# Exploring a minibinder against a NERD domain protein

A proline sits in a loop of the target, a NERD domain-containing protein from Nitrospina, offering a rigid, nonpolar ring just before a strand begins.

Target sequence: MVSVLRQLGNEYRVIENATVPTPDGIIQIDYLVVSPYGLFVINERNDSGRVRVQAGQREWEVRGMGGGLIYNPLWRNRQAINHIENKLGDLPIASLVVFPNAKLEGIPDGEVVTGRQLLPAIRKARHEVLSAEQQESVLTWFGER

Starting minibinder, 63 residues in three helices: MLDRLAREFYRREIARNSRNPDYAESPILLYYARRFLRELIGDDVSPEEVERIKYEFRRRLRQ

That proline is the target's P92. All structures here are computed, and effects on binding are judged by a model rather than measured. Each mutant carries replacements in the binder and is compared with the reference, the best design so far. The first reference is the starting design, which has no reliable predicted placement on the target.

## I28→K, R34→P and K54→M

Q: What happens with I28→K and R34→P in helix 2, plus K54→M in helix 3?

A: The modelled interaction gets weaker, and the reference stays. Neither design docks convincingly, so contacts cannot explain this. Proline tends to break helices, but its effect is not isolated here.

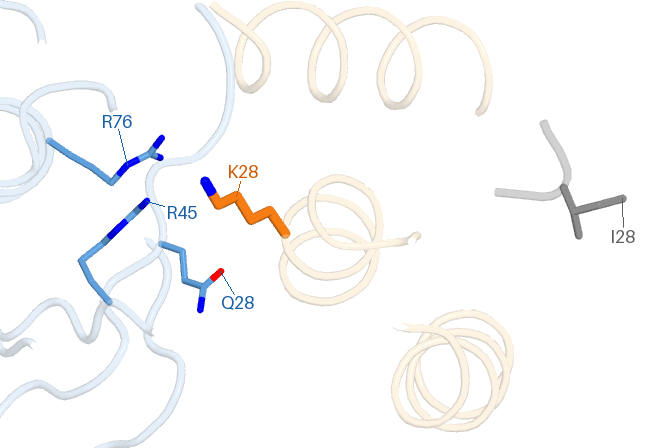
I28→K near target Q28, R45 and R76, with the old binder laid onto the new pose (old side chain gray, new orange, target residues blue). These views use one predicted model apiece and draw its polar contacts as dashes; a bond that most other predictions lack is treated as absent in the text.

## S26→W

Q: How does S26→W, a bulky ring in a binder loop, fare?

A: It weakens the modelled interaction and is dropped. The pose is uncertain with either residue, so no particular clash can be blamed.

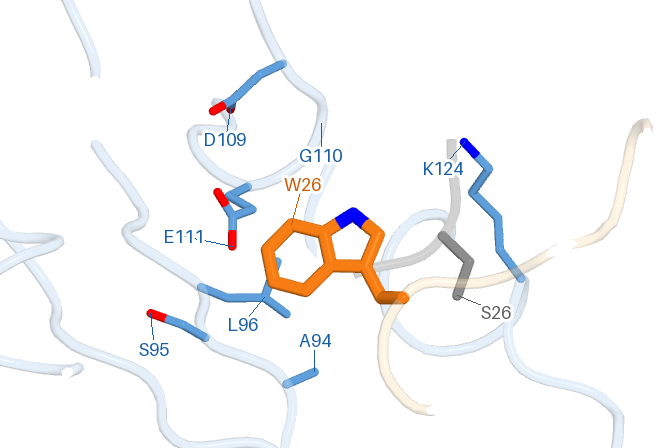
S26→W with target A94, S95, L96, E111 and K124.

## L30→E, Y31→D and E51→D

Q: What if L30→E and Y31→D add acids to helix 2 while E51→D shortens one in helix 3?

A: The modelled interaction is weaker, and none is kept. Acids are costly to bury, which may matter, but there are no dependable contacts to check.

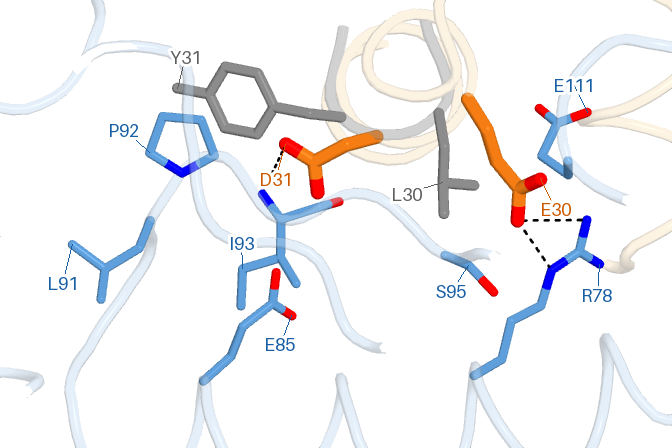
Y31→D and L30→E with target R78, E85, P92 and E111.

## I28→T, Y31→M and R58→N

Q: What comes of I28→T and Y31→M in helix 2, with R58→N in helix 3?

A: A weaker modelled interaction leaves the reference in place. Nonpolar surface, an aromatic ring and a positive charge go together, and the unsettled pose cannot show which matters.

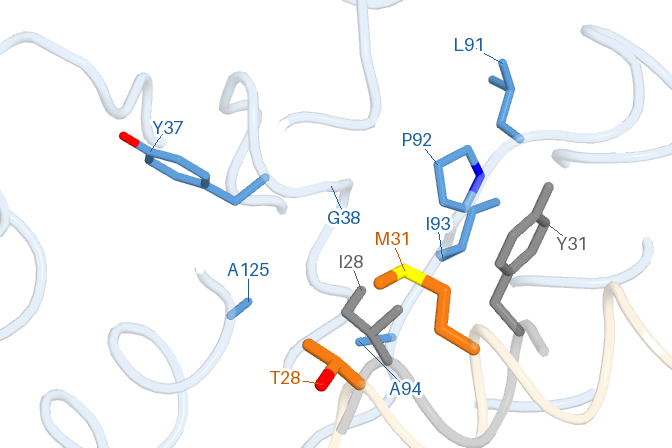
Y31→M and I28→T with target Y37, L91, P92 and A125.

## S26→Y

Q: What does S26→Y do, keeping the loop's hydroxyl but mounting it on a ring?

A: The modelled interaction weakens, so serine stays. Both aromatics tried here lose ground, suggesting that bulk is unwelcome, though no trustworthy pose confirms it.

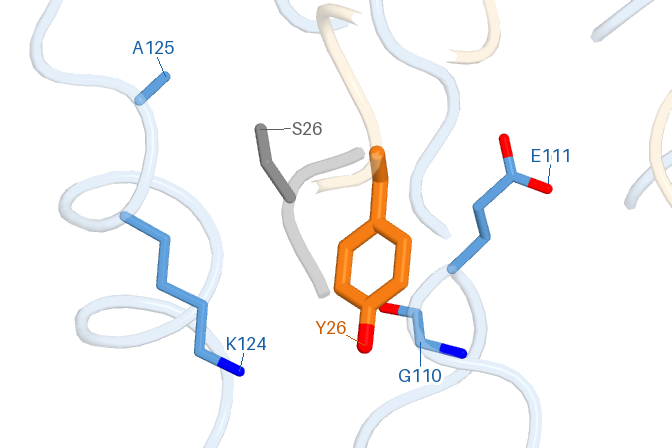
S26→Y with target G110, E111, K124 and A125.

## M1→D, S26→D and I28→F

Q: How do M1→D at the chain's start, S26→D in the loop and I28→F in helix 2 combine?

A: The modelled interaction is about the same, and the reference is retained. With the placement still unclear, the acids and the ring could be neutral or could offset one another.

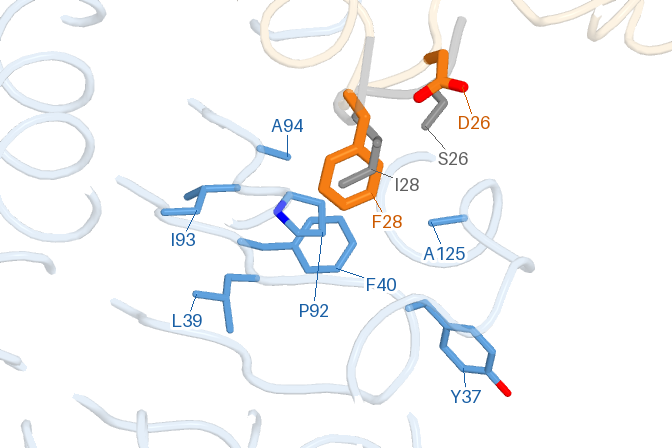
I28→F and S26→D with target F40, P92, A94 and A125.

## Y31→I

Q: What follows from Y31→I alone in helix 2?

A: This mutant has a weaker modelled interaction and is set aside. Isoleucine lacks tyrosine's ring and hydroxyl, so either may be useful, although neither design offers reliable contacts.

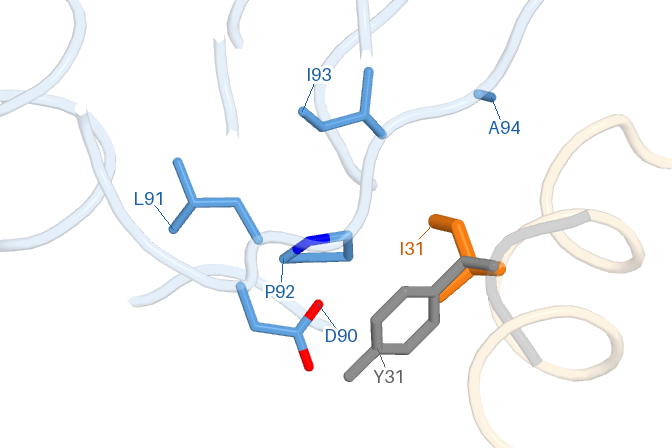
Y31→I with target D90, L91, P92, I93 and A94.

## P27→G

Q: What if P27→G puts a flexible residue early in helix 2?

A: The modelled interaction loses strength, and proline remains. Its rigidity or nonpolar surface may help, an inference from chemistry alone while the pose is unresolved.

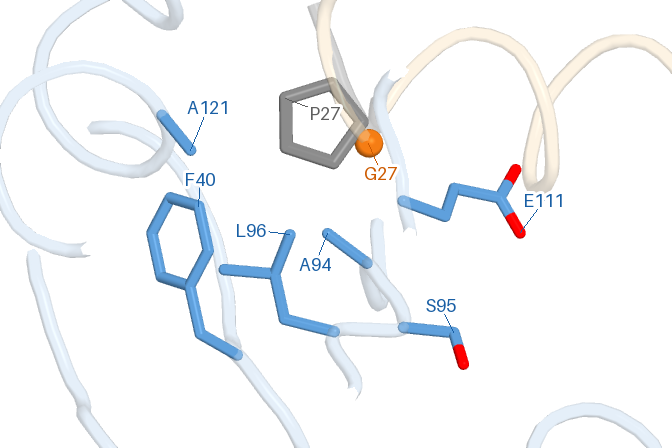
P27→G with target F40, A94, L96 and A121.

## I28→V

Q: Does trimming one carbon from helix 2 with I28→V matter?

A: Yes, the modelled interaction gets weaker, so isoleucine stays. Valine may fill space less well, but neither design is placed firmly enough to tell.

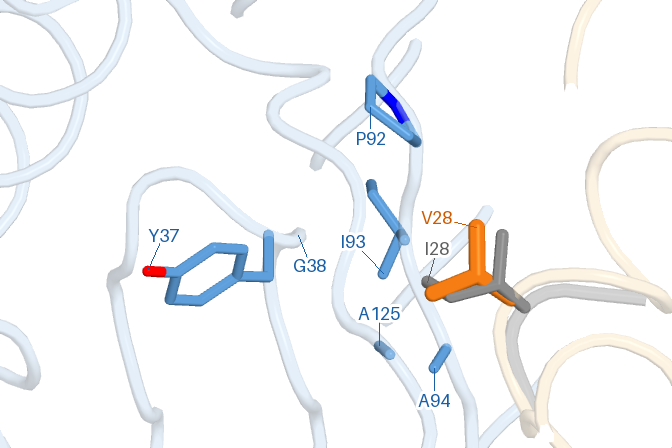
I28→V with target P92, I93, A94 and A125.

## E48→S

Q: What is the effect of E48→S, which removes a negative charge from helix 3?

A: The modelled interaction holds roughly steady, and the replacement is not adopted. The binder still lacks a definite pose.

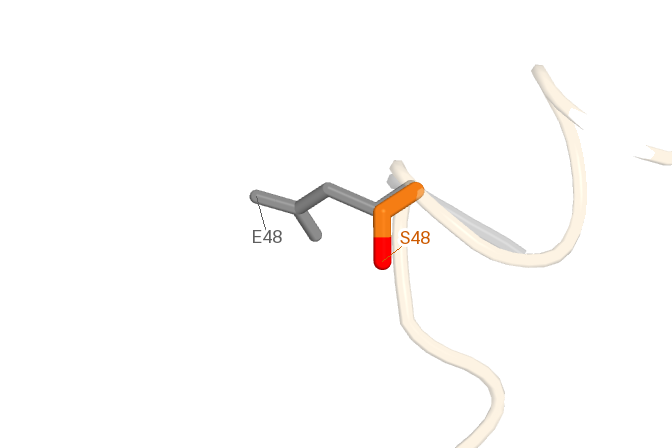
E48→S, with the old binder laid onto the new pose and no target residue near enough to draw.

## E51→R

Q: What about E51→R, which reverses a charge in helix 3?

A: The modelled interaction becomes far stronger, and this mutant is the new reference. A credible pose appears, with binder R51 resting against target A55. That contact alone seems too modest to explain the gain. The site includes the target's acidic D109 and E111, so a more positive helix may approach it more easily.

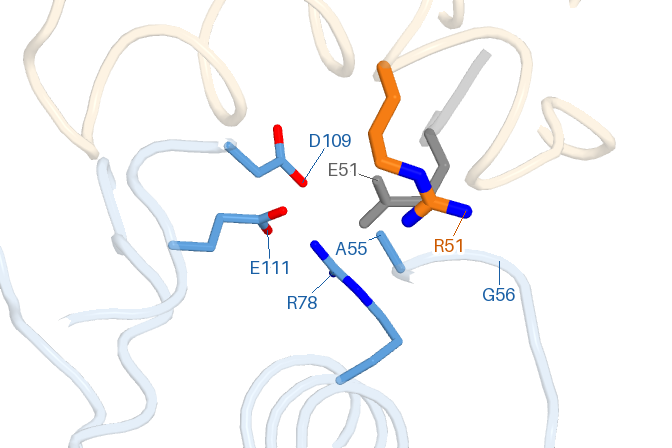
E51→R with target A55, G56, R78, D109 and E111.

## N17→F

Q: With R51 carried forward, what does N17→F in helix 1 do?

A: It makes the modelled interaction weaker and is discarded. Neither side chain keeps in contact with the target, yet binder I28 loses its packing against target A125. The effect is probably indirect.

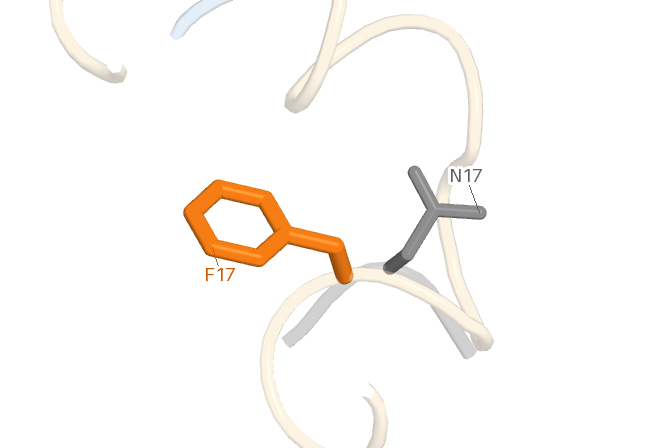
N17→F, with no target residue near enough to draw.

## N17→F, Y31→H and R35→K

Q: What if N17→F comes with Y31→H and R35→K in helix 2?

A: The modelled interaction gets far weaker, and the reference stands. Before, binder Y31 hydrogen-bonds to target D90 and lies against D90, L91 and P92, while binder R35 grazes D90. Afterward, no reliable pose remains. The drop exceeds that of N17→F alone, suggesting that at least one helix 2 replacement contributes.

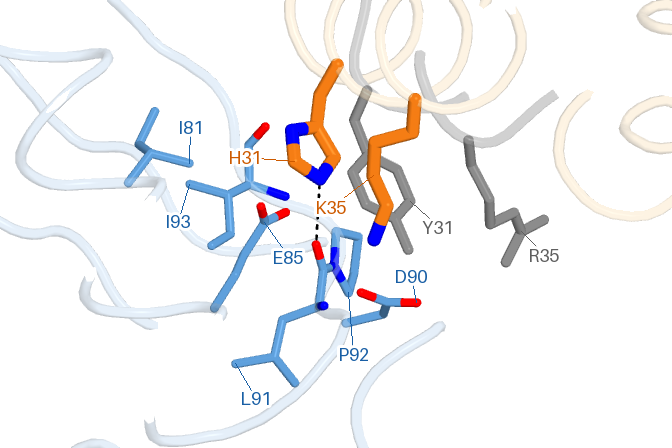
Y31→H and R35→K with target E85, D90, L91 and P92.

## A6→V, L30→D and R35→K

Q: How does A6→V in helix 1 fare alongside L30→D and R35→K in helix 2?

A: The modelled interaction grows stronger, and all three join R51 in the new reference. Binder L30 lay against target E111. D30 keeps that contact and adds a salt bridge to target R78, at the price of sitting near E111's like charge. Binder K35 forms a salt bridge with target D90, which R35 only brushed. Position 6 has no lasting target contact either way.

Elsewhere, binder R58 gains a salt bridge to target D109, while binder K54 loses its hydrogen bond to that residue's backbone. Better charge pairing plausibly explains the gain, but no single replacement can claim it.

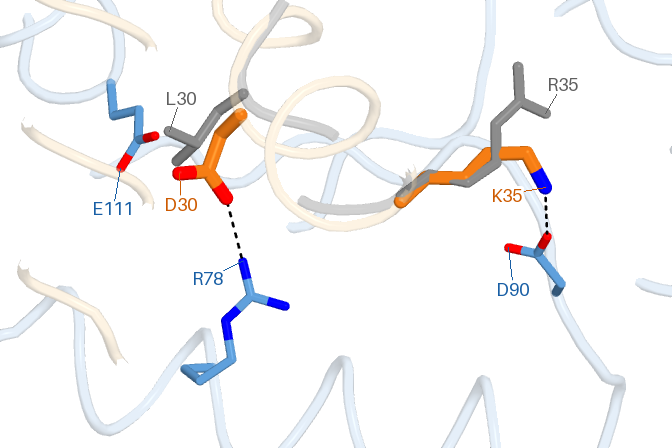
L30→D and R35→K with target R78, D90 and E111.

## Y31→H

Q: What does Y31→H do by itself in this reference?

A: A far weaker modelled interaction results, so tyrosine stays. Histidine still touches target P92 and makes a hydrogen bond to the backbone of L91, but gives up the bond to D90 and the packing against D90 and L91.

Farther away, binder R16 loses its backbone hydrogen bond and packing with target H127, and binder N20 loses its bond to the backbone of target K124. The shorter ring may seat this binder differently.

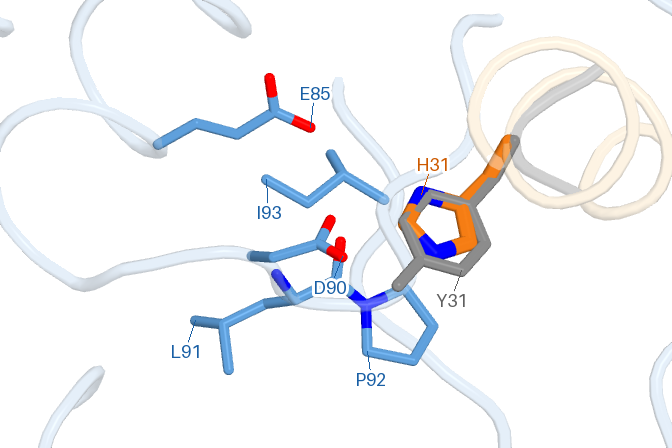
Y31→H with target E85, D90, L91, P92 and I93.

## Y23→F, Y31→H and R60→L

Q: What happens when Y31→H accompanies Y23→F in the loop and R60→L in helix 3?

A: The modelled interaction is essentially unchanged, and the reference is kept. Binder H31 again trades tyrosine's contacts for target P92 and the L91 backbone alone. Binder F23 packs against target A125, whereas Y23 only skimmed K124. Position 60 makes no steady contact before or after.

Binder I28 gains packing with target F40, as does K35 with target D90, and K54 regains its bond to the target's D109 backbone. Binder R16 loses its backbone bond to target H127, and N20 its packing with target R126 and H127. The two companion replacements apparently offset the histidine, perhaps through F23, though neither is tested alone.

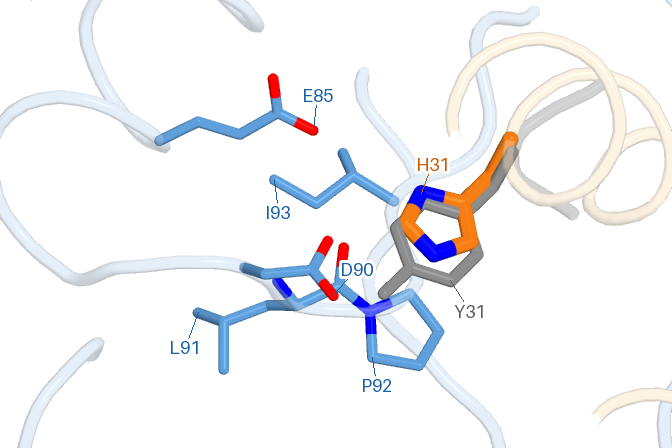
Y31→H in the triple mutant, with target E85, D90, L91, P92 and I93.

## What this target wants from a binder

The best design carries A6→V, L30→D, R35→K and E51→R, and its modelled interaction is far stronger than the starting design's, with a confidently predicted interface.

Final sequence: MLDRLVREFYRREIARNSRNPDYAESPILDYYARKFLRELIGDDVSPEEVRRIKYEFRRRLRQ

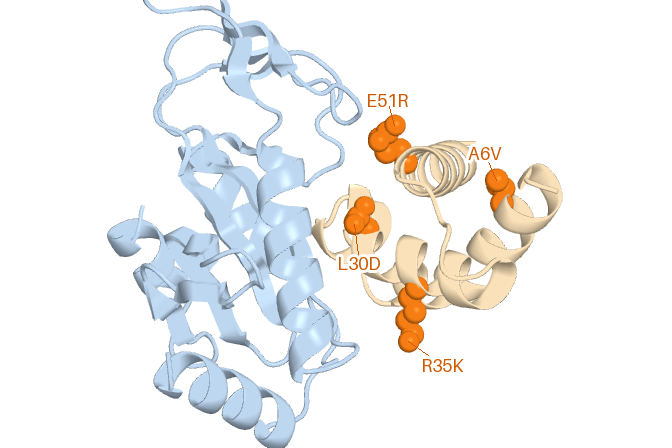
The final complex, with the target pale blue, the binder pale orange and side chains that differ from the start as orange spheres.

The predictions favor a nonpolar center on binder helix 2. P27 meets target F40, A94, L96 and A121, while I28 covers target P92, I93, A94 and A125. Tyrosine suits position 31, packing along the target's D90 to P92 loop and hydrogen-bonding to D90.

Around that center, they favor complementary charges: an acid at binder position 30 for target R78, and basic residues at 35, 54 and 58 for target D90, E111 and D109, respectively. Arginine at 51, beside target A55, is the only replacement that brings a predicted gain alone. At another edge, binder R16, R19, N20 and D22 engage target K124, R126 and H127 through packing and polar contacts.

The predictions disfavor aromatics at binder position 26, glycine at 27, valine at 28, phenylalanine at 17 and isoleucine at 31. Histidine at 31 is very costly alone but tolerated in one combination, so a replacement is best judged together with those that accompany it.